The target is the CdvA-like coiled-coil domain-containing protein from Thermoprotei, and the binder is a 64-residue minibinder. The site lies mostly along helices, where leucines, valines and isoleucines sit among many charged side chains. A binder therefore has two jobs: to cover the greasy patches with apolar side chains, and to meet the arginines, aspartates and glutamates with opposite charge. Every structure and every outcome here is computed; nothing was measured at the bench.

Target sequence: MPVLVSRSRLTRILYDMKMLRRRLELLEVRLERSLESKKSKEAENSIIRSYSNAIRQIRFVVYSLEVLEVKLESILALNAMTQDLVVVREALKELSRRVRSLPEVSAILDDIGDSIGDVMAEIPVDVDQQVIAVRREAAKKILEEAERLVETDNSKASQIAS

Starting binder: EREALKRELARAKEAFLEAFRRYRRRRRRESPFGFPPGDDFPDAFDEFFDALERAVYLYVAAQA

Predicted complex (target, then binder):
């Protein structure tokens, strides 16, 4: 019974992550349209930088969520709920830290991470500090890959807009 | 002008927190107790995201 409840809760968490990602993708489009308008009206550089930074952060969250969704799907498919859940939770915590300039997005990411933590607490498995430290490094590598994807998209967007 | 944006941002943050609380309550209720009467979950999520989007958009505009 606890394992079945945990899978149901993880499936709901995965659904919430997908819904969040989809809505953030729509927000990104709206911000991009606003940025294009500000550029055509020759708005101040500080305004353009503010919009560009927000778009970059939203893209970073979107790509990070895509990777974490795949990992969570794999955990569910393979019933491998222990150490890989730590990676997903630590990645969400690190992602939330990196986007604190968007506090509402950071709050949702914290909430999702807390929900994973609640599922982990129901599984009678000890997770010591060394396991957490190793998995935190794996989480940082996931986010580093997402950052590279953002940089690649920025390069392509700049080439197309020129 | 920036004062008006800051006031709107403050209201948007309050609206976000309220929508976020409603979304979290409804999410938890559906999990442990079966399906409640009504069809509110999609509306609660839409309210939550609309508040999120508005708060982020105003924050970005206020930083300029």
């Amino acid at each position: 019974m606890p394992v079945l409840v945990s899978r149901s809760r993880l499936t709901r968490i995965l659904y919430d992550m997908k819904m969040l990602r989809r809505r953030l993708e729509l927000l990104e489009v709206r911000l991009e349209r606003s940025l294009e308008s500000k550029k055509s009206k020759e708005a101040e550089n500080s305004i353009i930088r503010s919009y560009s930074n927000a778009i970059r952060q939203i893209r970073f969250v979107v790509y990070s969520l895509e990777v974490l969704e795949v990992k969570l799907e794999s955990i569910l498919a393979l019933n491998a709920m222990t150490q890989d859940l730590v990676v997903v939770r630590e990645a969400l915590k690190e992602l939330s830290r990196r986007v604190r300039s968007l506090p509402e997005v950071s709050a949702i990411l914290d909430d999702i991470g807390d929900s994973i933590g609640d599922v982990m607490a129901e599984i009678p498995v000890d997770v010591d500090q060394q396991v957490i430290a190793v998995r935190r490094e794996a989480a940082k590598k996931i986010l580093e890959e997402a950052e590279r994807l953002v940089e690649t998209d920025n390069s392509k967007a700049s080439q197309i807009a020129s | 002008e920036r004062e008006a944006l800051k006031r709107e941002l403050a209201r948007a943050k309050e609206a976000f927190l309220e929508a976020f609380r409603r979304y979290r309550r409804r999410r938890r209720r559906e999990s442990p107790f079966g399906f409640p009467p009504g069809d509110d979950f999609p509306d609660a999520f839409d309210e939550f995201f609309d508040a999120l989007e508005r708060a982020v958009y105003l924050y970005v505009a206020a930083q300029a």

The binder's helix 1 faces target acids such as Asp111 and Glu104. Its helix 2 runs along target residues such as Leu27, Arg23 and Ser50. Each round changed the best design so far, called the parent.

## Round 1: positions 13, 31 and 60

The substitutions were lysine 13 to arginine and serine 31 to glutamate, both in helix 1, and valine 60 to isoleucine in helix 2. Together they gave a large predicted improvement, and all three joined the parent. Lys13 had only grazed the target's Glu104; Arg13 formed a salt bridge with it and packed against Pro103. Glu31 sat loosely near target Arg9, where Ser31 had been near Arg12. Ile60 kept Val60's contacts with Ser50, Tyr51 and Ala54. The new salt bridge probably helped, but the round can't divide the credit.

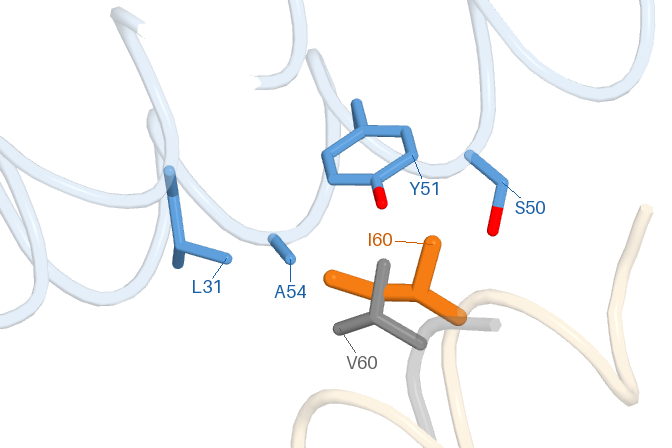
Valine 60 to isoleucine, with the old side chain gray, the new one orange and target residues Leu31, Ser50, Tyr51 and Ala54 blue. Here and below, any dashes link polar atoms that lie close in one sampled model; the text counts only contacts that most of the models share.

## Round 2: positions 16, 35 and 48

This round combined phenylalanine 16 to methionine in helix 1, phenylalanine 35 to proline in the loop and phenylalanine 48 to methionine in helix 2. The predicted grip on the target loosened greatly, and the parent stayed as it was. In the parent, Phe16 packed against Glu104 and Ile108, and Phe48 also met Ile108. Phe35 packed on Thr11, Arg12 and Tyr15, while its backbone hydrogen-bonded to Ser8. The model could not place the variant with confidence, so no new contacts can be read. Losing three aromatic rings at once may be part of the reason.

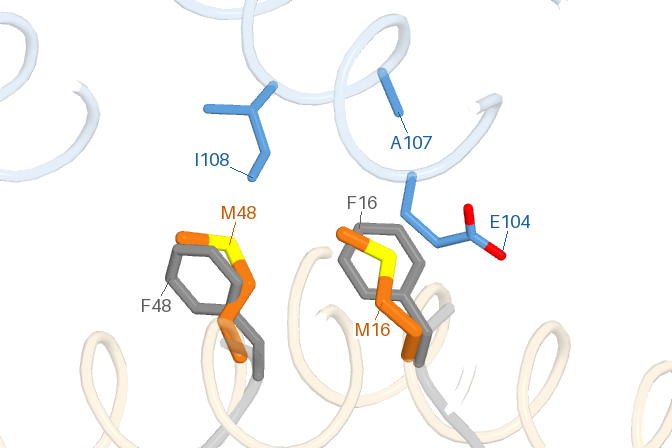
Phenylalanines 16 and 48 to methionine, beside target residues Glu104, Ala107 and Ile108.

## Round 3: positions 27 and 52

Here arginine 27 became histidine in helix 1, and leucine 52 became serine in helix 2. The modelled interaction lost much of its strength against the parent, which was kept. Arg27 had salt bridges to target Asp16 and Asp111 and a hydrogen bond to Ser115. His27 had none of these, and instead packed on and hydrogen-bonded to Arg12. Ser52 still met Glu104 but no longer reached Val105. Histidine is shorter than arginine and largely uncharged at neutral pH, which likely explains the missing salt bridges.

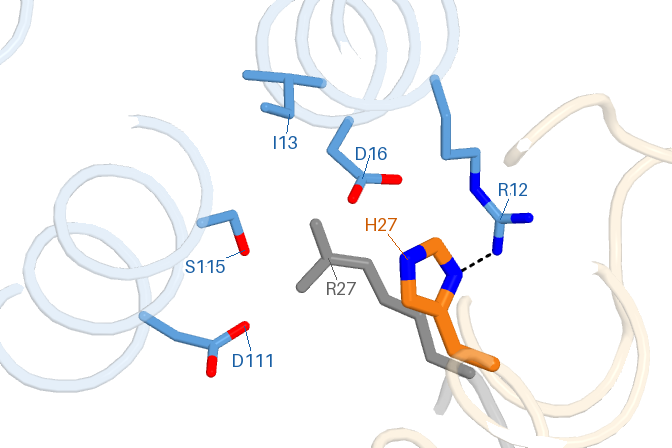
Arginine 27 to histidine, near target residues Arg12, Ile13, Asp16, Asp111 and Ser115.

## Round 4: positions 20, 31 and 56

The substitutions were phenylalanine 20 to arginine and glutamate 31 to aspartate in helix 1, with valine 56 to isoleucine in helix 2. The prediction was a severe setback, and none was carried forward. Phe20 had packed on Ala107, Ile108 and Asp111; Arg20 kept only Asp111, through a salt bridge. Asp31 lost the loose touch on Arg9, while Ile56 gained packing on Leu27 and Val105. Elsewhere, Arg13 stopped packing on Pro103 and Glu104. One salt bridge probably did not repay the apolar contact given up at position 20.

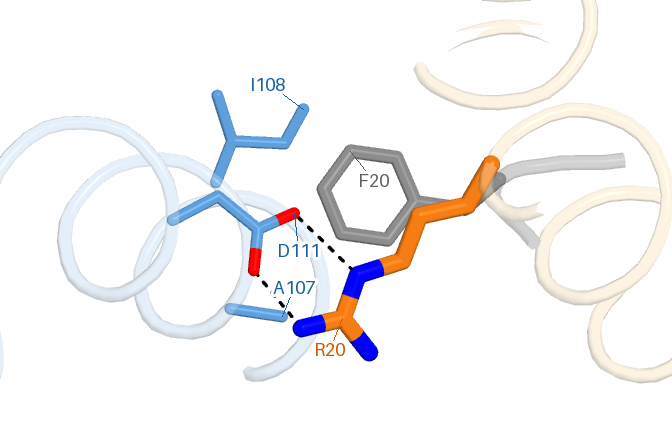
Phenylalanine 20 to arginine, beside target residues Ala107, Ile108 and Asp111.

## Round 5: positions 30, 49 and 64

This set was glutamate 30 to alanine in helix 1, phenylalanine 49 to serine in helix 2 and alanine 64 to glutamate in the tail. The variant's predicted grip was far looser, so the parent stood. Glu30 had held target Arg12 in a salt bridge, Phe49 had packed on Leu20, Arg23 and Leu24, and Ala64 had rested on Ile47. The model offered no trustworthy placement for the variant. Serine is small and polar, so it would be expected to cover the leucines poorly, though the other two changes may matter as well.

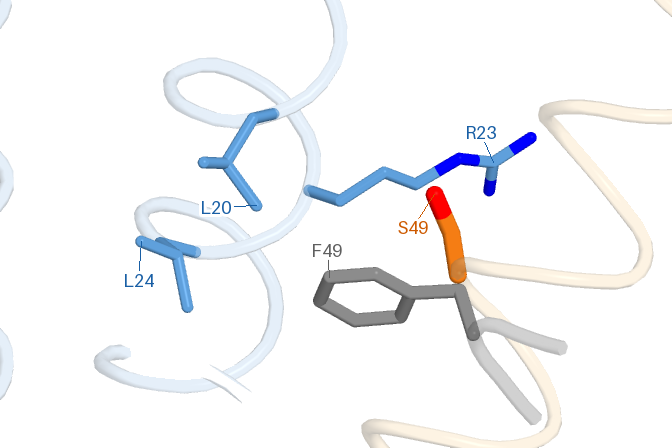
Phenylalanine 49 to serine, facing target residues Leu20, Arg23 and Leu24.

## Round 6: positions 27, 59 and 64

Arginine 27 became lysine in helix 1, tyrosine 59 became leucine in helix 2 and alanine 64 became serine in the tail. The interaction kept about the same predicted strength as the parent, which was not replaced. Lys27 retained the salt bridges to Asp16 and Asp111 and the hydrogen bond to Ser115. Leu59 only brushed Ser101 and Leu102, where Tyr59 had packed, and Ser64 still packed on Ile47. Lysine's positive charge probably explains why the contacts at position 27 survived.

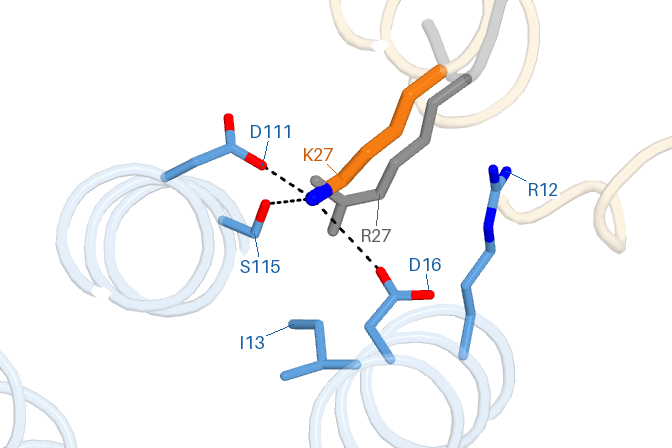
Arginine 27 to lysine, near target residues Arg12, Ile13, Asp16, Asp111 and Ser115.

## Round 7: positions 48 and 59

Both substitutions were in helix 2: phenylalanine 48 to methionine, and tyrosine 59 to leucine. The result was a clear predicted improvement, and both joined Arg13, Glu31 and Ile60 in the parent. Met48 packed on target Ile108 just as Phe48 had, plausibly because it is also apolar. Leu59 again made only light contact with Ser101 and Leu102. Elsewhere, Glu31 gained a hydrogen bond to Ser115, while Arg13 lost its packing on Glu104. These contacts do not fully account for the gain, nor do they show which substitution mattered more.

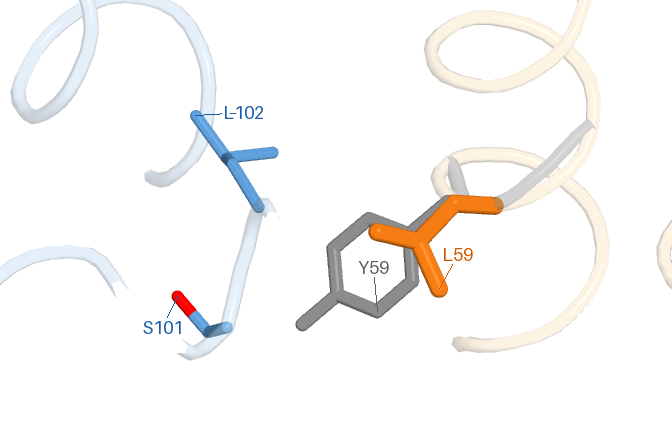
Tyrosine 59 to leucine, beside target residues Ser101 and Leu102.

## Round 8: positions 35, 52 and 55

The loop's phenylalanine 35 became leucine, while in helix 2 leucine 52 became glutamate and alanine 55 became methionine. The predicted grip weakened drastically, and the parent was unchanged. Phe35 had packed on Thr11, Arg12 and Tyr15, with backbone hydrogen bonds to Ser8; Leu35 merely grazed Arg12. Glu52 still packed on Glu104 and Val105, but now put like charge near Glu104, which is likely unfavorable. Met55 stayed against Glu104, as Ala55 had. The three effects cannot be separated.

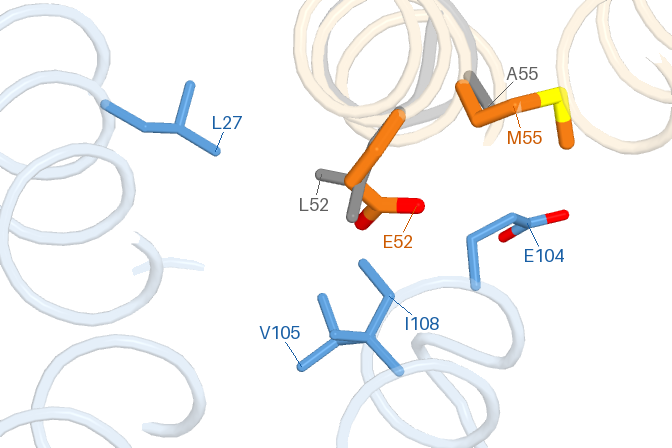
Leucine 52 to glutamate and alanine 55 to methionine, near target residues Leu27, Glu104, Val105 and Ile108.

## Round 9: positions 49, 52 and 60

All three substitutions fell in helix 2: phenylalanine 49 to leucine, leucine 52 to tyrosine and isoleucine 60 to methionine. The computed interaction was much weaker than the parent's, and the parent remained. The binder also settled into a different pose. Leu49 met Leu27 and Arg30 but not Leu20, Arg23 or Leu24. Tyr52 swapped Glu104 and Val105 for Leu27, Leu31 and Leu102. Met60 packed only on Ser50, without Ile60's contacts with Leu31, Tyr51 and Ala54 or its backbone hydrogen bond to Ser50. Because the whole binder moved, no single swap can be blamed.

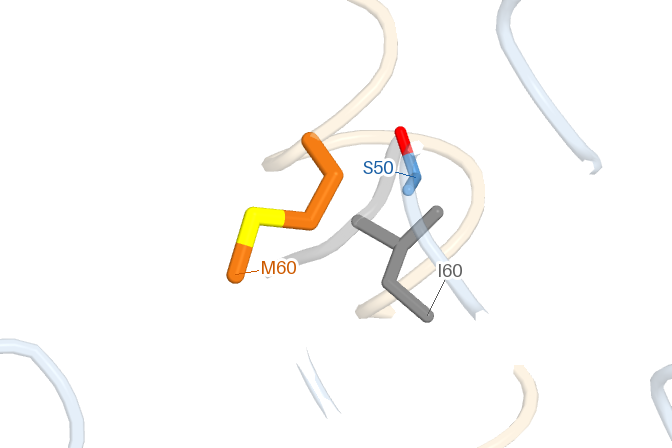
Isoleucine 60 to methionine near target Ser50, with the old binder laid onto the new pose.

## Round 10: positions 30, 46 and 61

This round paired glutamate 30 to valine in helix 1 with aspartate 46 to valine and alanine 61 to serine in helix 2. It came out as a predicted setback, and the parent stayed. Glu30's salt bridge with target Arg12 and Asp46's with Arg23 both dwindled to light touches. Ser61 grazed Ile47 much as Ala61 had. Valine carries no charge, so it could not replace either salt bridge, and that is the likeliest reason for the loss.

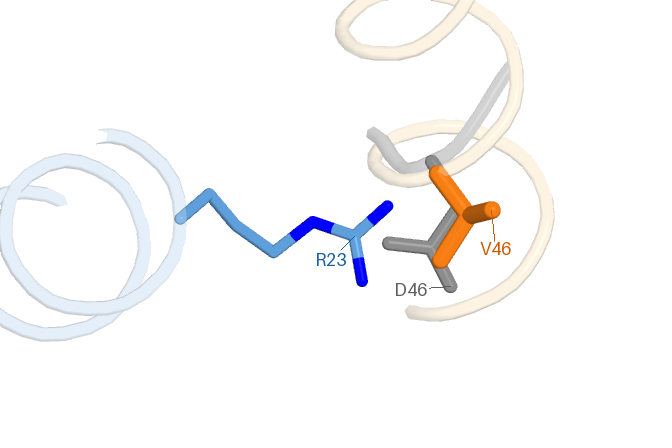
Aspartate 46 to valine, beside target Arg23.

## Round 11: positions 41, 46 and 49

Three helix 2 residues changed: phenylalanine 41 to tyrosine, aspartate 46 to asparagine and phenylalanine 49 to leucine. The predicted grip loosened, and nothing was carried forward. Tyr41 gained a hydrogen bond to target Asp16 but gave up packing on Tyr15 and Met19. Asn46 held Arg23 by a hydrogen bond instead of a salt bridge. Leu49 kept Leu20 and Arg23 but lost Leu24 and Leu27. Uncharged asparagine probably holds an arginine less firmly than aspartate does, though the other two swaps also cost contacts.

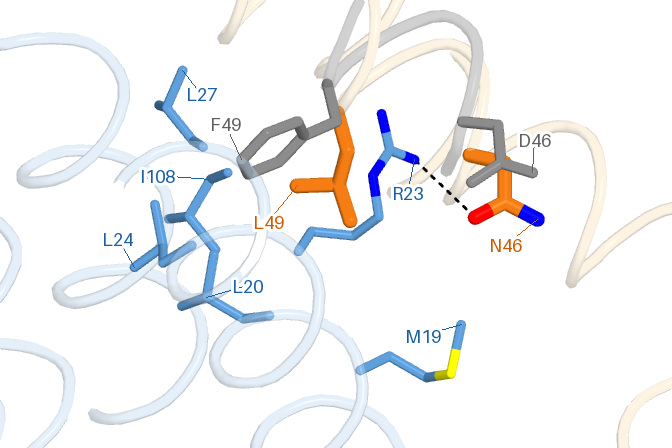
Phenylalanine 49 to leucine and aspartate 46 to asparagine, near target residues Met19, Leu20, Arg23, Leu24, Leu27 and Ile108.

## Round 12: positions 28 and 37

Arginine 28 in helix 1 became valine, and proline 37 in the loop became isoleucine. By prediction the interaction lost strength against the parent, which was retained. Arg28 had formed salt bridges with three target acids, Asp111, Asp114 and Asp118; Val28 had no steady contact. Ile37 likewise lost Pro37's packing on Arg12 and Tyr15. Elsewhere, Tyr23 gained a hydrogen bond to Asp16, but Arg27 lost its salt bridge there. Removing a positive charge from beside three acids is a likely contributor.

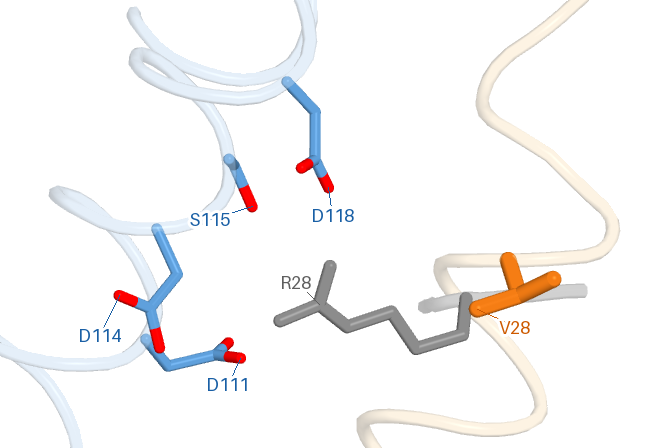
Arginine 28 to valine, facing target residues Asp111, Asp114, Ser115 and Asp118.

## Round 13: positions 49 and 63

Phenylalanine 49 became leucine and glutamine 63 became asparagine, both in helix 2. The model called this a setback, and the parent was kept. Leu49 packed on target Leu20 and Arg23 but no longer on Leu24 or Leu27. Asn63 grazed Ser50 just as Gln63 had. With so little change at position 63, the loss more likely comes from position 49, where leucine offers a smaller apolar surface than phenylalanine.

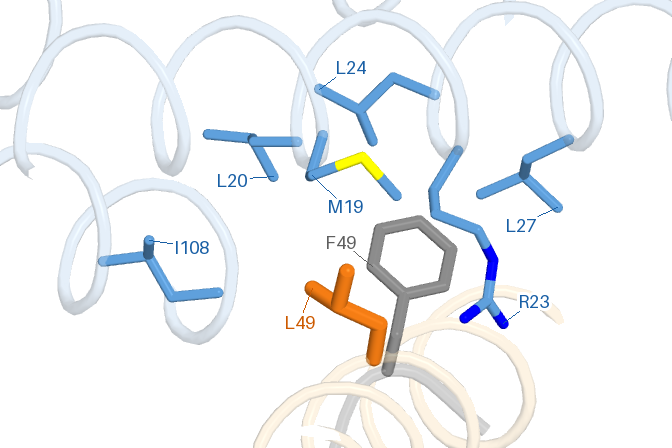
Phenylalanine 49 to leucine, among target residues Met19, Leu20, Arg23, Leu24, Leu27 and Ile108.

## Round 14: positions 13, 46 and 57

The substitutions were arginine 13 to aspartate in helix 1, with aspartate 46 to tyrosine and tyrosine 57 to phenylalanine in helix 2. The predicted grip fell away sharply, and the parent stood. Arg13 had packed on Pro103 and bridged to Glu104, Asp46 had bridged to Arg23, and Tyr57 had packed on Leu31. No reliable pose emerged to show what replaced them. Aspartate shares Glu104's negative charge, so repulsion there is a reasonable suspicion, but the round does not isolate it.

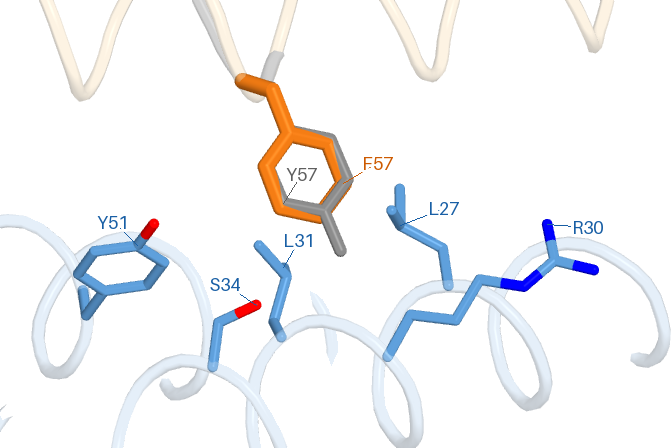
Tyrosine 57 to phenylalanine, near target residues Leu27, Arg30, Leu31, Ser34 and Tyr51.

## Round 15: positions 49 and 50

Two neighbors in helix 2 changed: phenylalanine 49 to leucine and aspartate 50 to serine. The modelled interaction was far weaker than the parent's, so neither was kept. Leu49 packed on Met19, Leu20 and Arg23, again without Leu24 and Leu27. Ser50 kept a hydrogen bond to target Arg23 but not Asp50's salt bridge. The drop was larger than in round 13, where the same leucine came with a quiet change at position 63. That suggests losing the charge at position 50 carried a cost of its own.

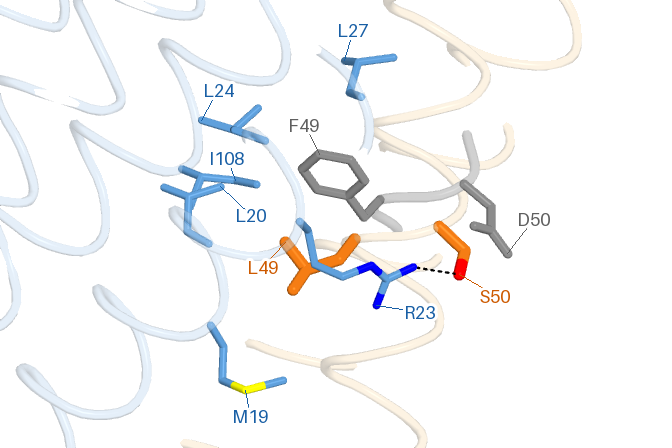
Phenylalanine 49 to leucine and aspartate 50 to serine, near target residues Met19, Leu20, Arg23, Leu24, Leu27 and Ile108.

## Round 16: positions 23, 27 and 31

Helix 1 took all three substitutions: tyrosine 23 to glutamate, arginine 27 to glutamate and glutamate 31 to aspartate. The prediction was a setback, and the parent did not change. Arg27 had bridged to target Asp16 and Asp111 and hydrogen-bonded to Ser115 and the backbone of Asp111. Glu27 packed on Arg12 but brought like charge close to Asp16, a likely source of repulsion. Asp31 lost Glu31's salt bridge with Arg9 and hydrogen bond to Ser115. Glu23 lost Tyr23's light touch on Asp111.

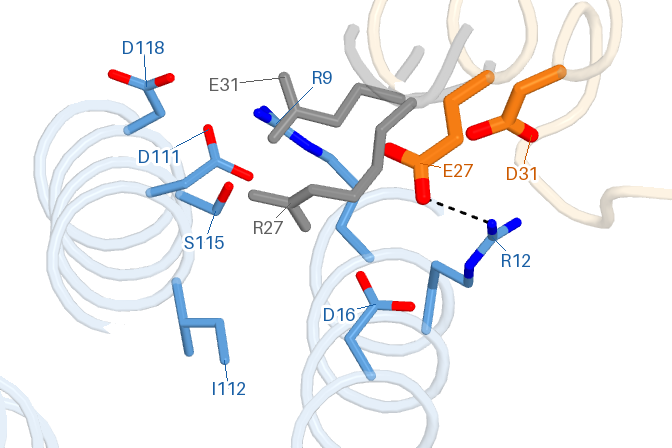
Arginine 27 to glutamate and glutamate 31 to aspartate, near target residues Arg9, Arg12, Asp16, Asp111, Ile112, Ser115 and Asp118.

## Round 17: positions 27, 33 and 49

In helix 1, arginine 27 became glutamate and phenylalanine 33 became tyrosine; in helix 2, phenylalanine 49 became alanine. The predicted grip loosened, and the parent carried on. Glu27 again sat near Asp16 with like charge and lost Arg27's polar contacts. Ala49 touched only Arg23, leaving Leu20, Leu24 and Leu27 uncovered, as expected of so small a side chain. Tyr33 lost a faint contact with Ser8. The share owed to each swap is unknown.

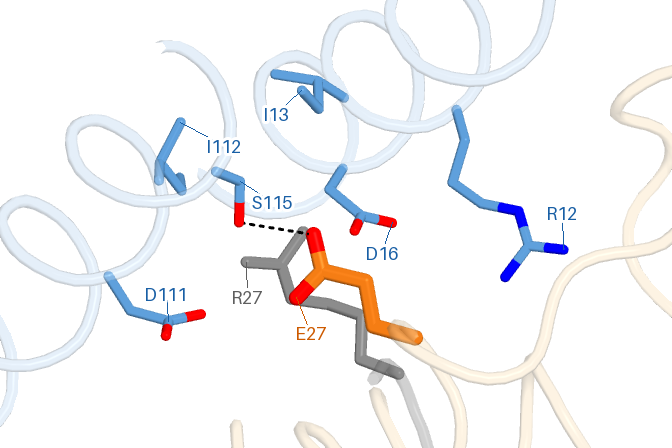
Arginine 27 to glutamate, near target residues Arg12, Ile13, Asp16, Asp111, Ile112 and Ser115.

## Round 18: positions 16, 49 and 57

Phenylalanine 16 became methionine in helix 1, while phenylalanine 49 became glutamine and tyrosine 57 became tryptophan in helix 2. The interaction was predicted to lose a great deal of strength against the parent, which stayed in place. Phe16 had packed on target Glu104, Ala107 and Ile108, Phe49 on Leu20, Arg23, Leu24 and Leu27, and Tyr57 on Leu31. The variant had no dependable pose. Polar glutamine is a poor match for the leucines around position 49, which may have contributed.

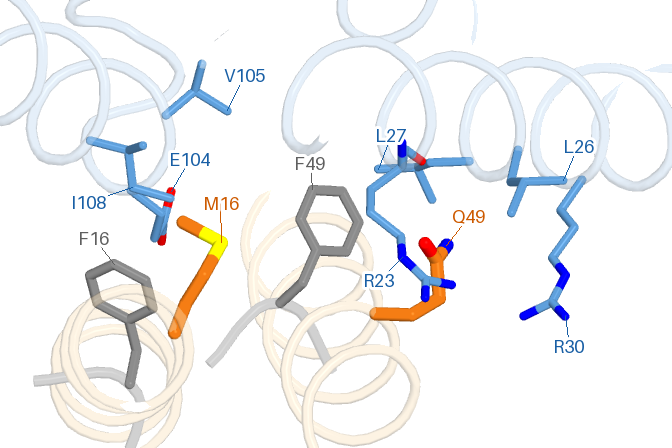
Phenylalanine 49 to glutamine and phenylalanine 16 to methionine, near target residues Arg23, Leu26, Leu27, Arg30, Glu104, Val105 and Ile108.

## Round 19: positions 52, 59 and 60

Three apolar residues in helix 2 changed: leucine 52 to asparagine, leucine 59 to serine and isoleucine 60 to aspartate. This was a heavy predicted setback, and the parent held. Leu52 had packed on target Glu104 and Val105, Leu59 had brushed Ser101 and Leu102, and Ile60 had packed on Leu31, Ser50, Tyr51 and Ala54. The model could not settle on a placement. Swapping three apolar side chains for polar or charged ones probably weakened the greasy side of the interface.

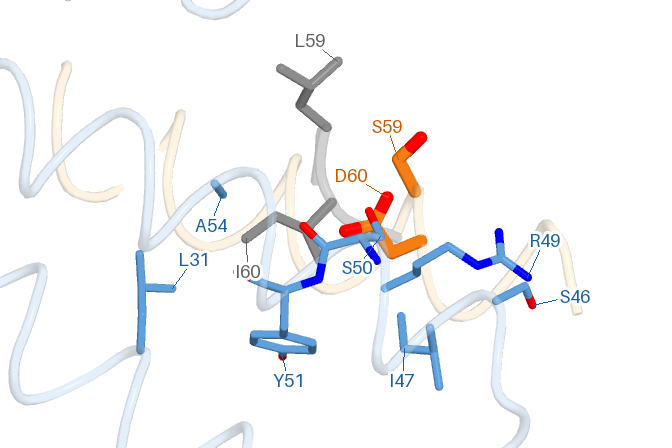
Isoleucine 60 to aspartate and leucine 59 to serine, laid onto the earlier design's pose near target residues Leu31, Ser46, Ile47, Arg49, Ser50, Tyr51 and Ala54.

## The best design

The round 7 design finished as the overall best, predicted to be far better than the start. It carries Arg13, Glu31, Met48, Leu59 and Ile60.

Final binder: EREALKRELARAREAFLEAFRRYRRRRRREEPFGFPPGDDFPDAFDEMFDALERAVYLLIAAQA

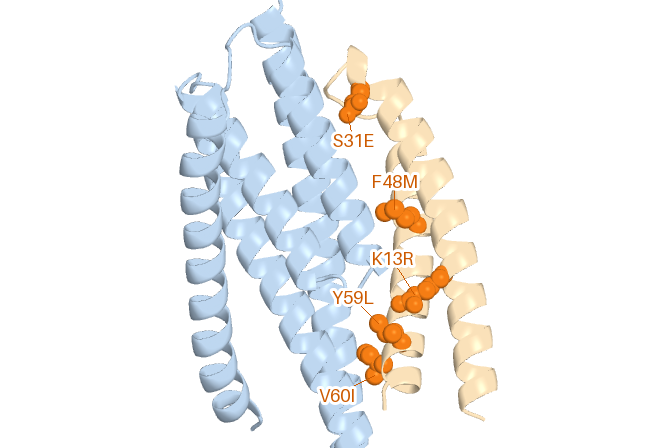
The whole final complex, with the target pale blue, the binder pale orange and the side chains that differ from the start shown as orange spheres.

## What this target wants from a binder

The predictions favor a broad apolar side chain at position 49, over target Leu20, Leu24 and Leu27. Leucine, alanine, serine and glutamine all appeared there in weaker variants, and round 13 makes the clearest case for phenylalanine. Phe16 and Phe20, near Ala107 and Ile108, and Leu52, against Val105, also look worth keeping, though their replacements always came with other changes. Isoleucine suits position 60. Position 48 accepts methionine, and position 59 tolerates leucine despite its light contact.

Charge should mirror the target. Positive side chains are favored at position 13 for Glu104, at 27 for Asp16 and Asp111, and at 28 for Asp111, Asp114 and Asp118. Lysine seems to serve at 27 about as well as arginine, while histidine and glutamate came with losses. Negative side chains are favored at 30 for Arg12, and at 46 and 50 for Arg23. Glutamate at 31 can reach Arg9, and the shorter aspartate lost that contact.

In the loop, Phe35 and Pro37 are best left alone on present evidence, since they pack around Arg12 and Tyr15. What the predictions advise against is polar residues over the leucines, acids beside Glu104 or Asp16, and uncharged replacements for salt-bridging residues. Most of these lessons come from combined substitutions, so they remain tentative until each change is tested alone.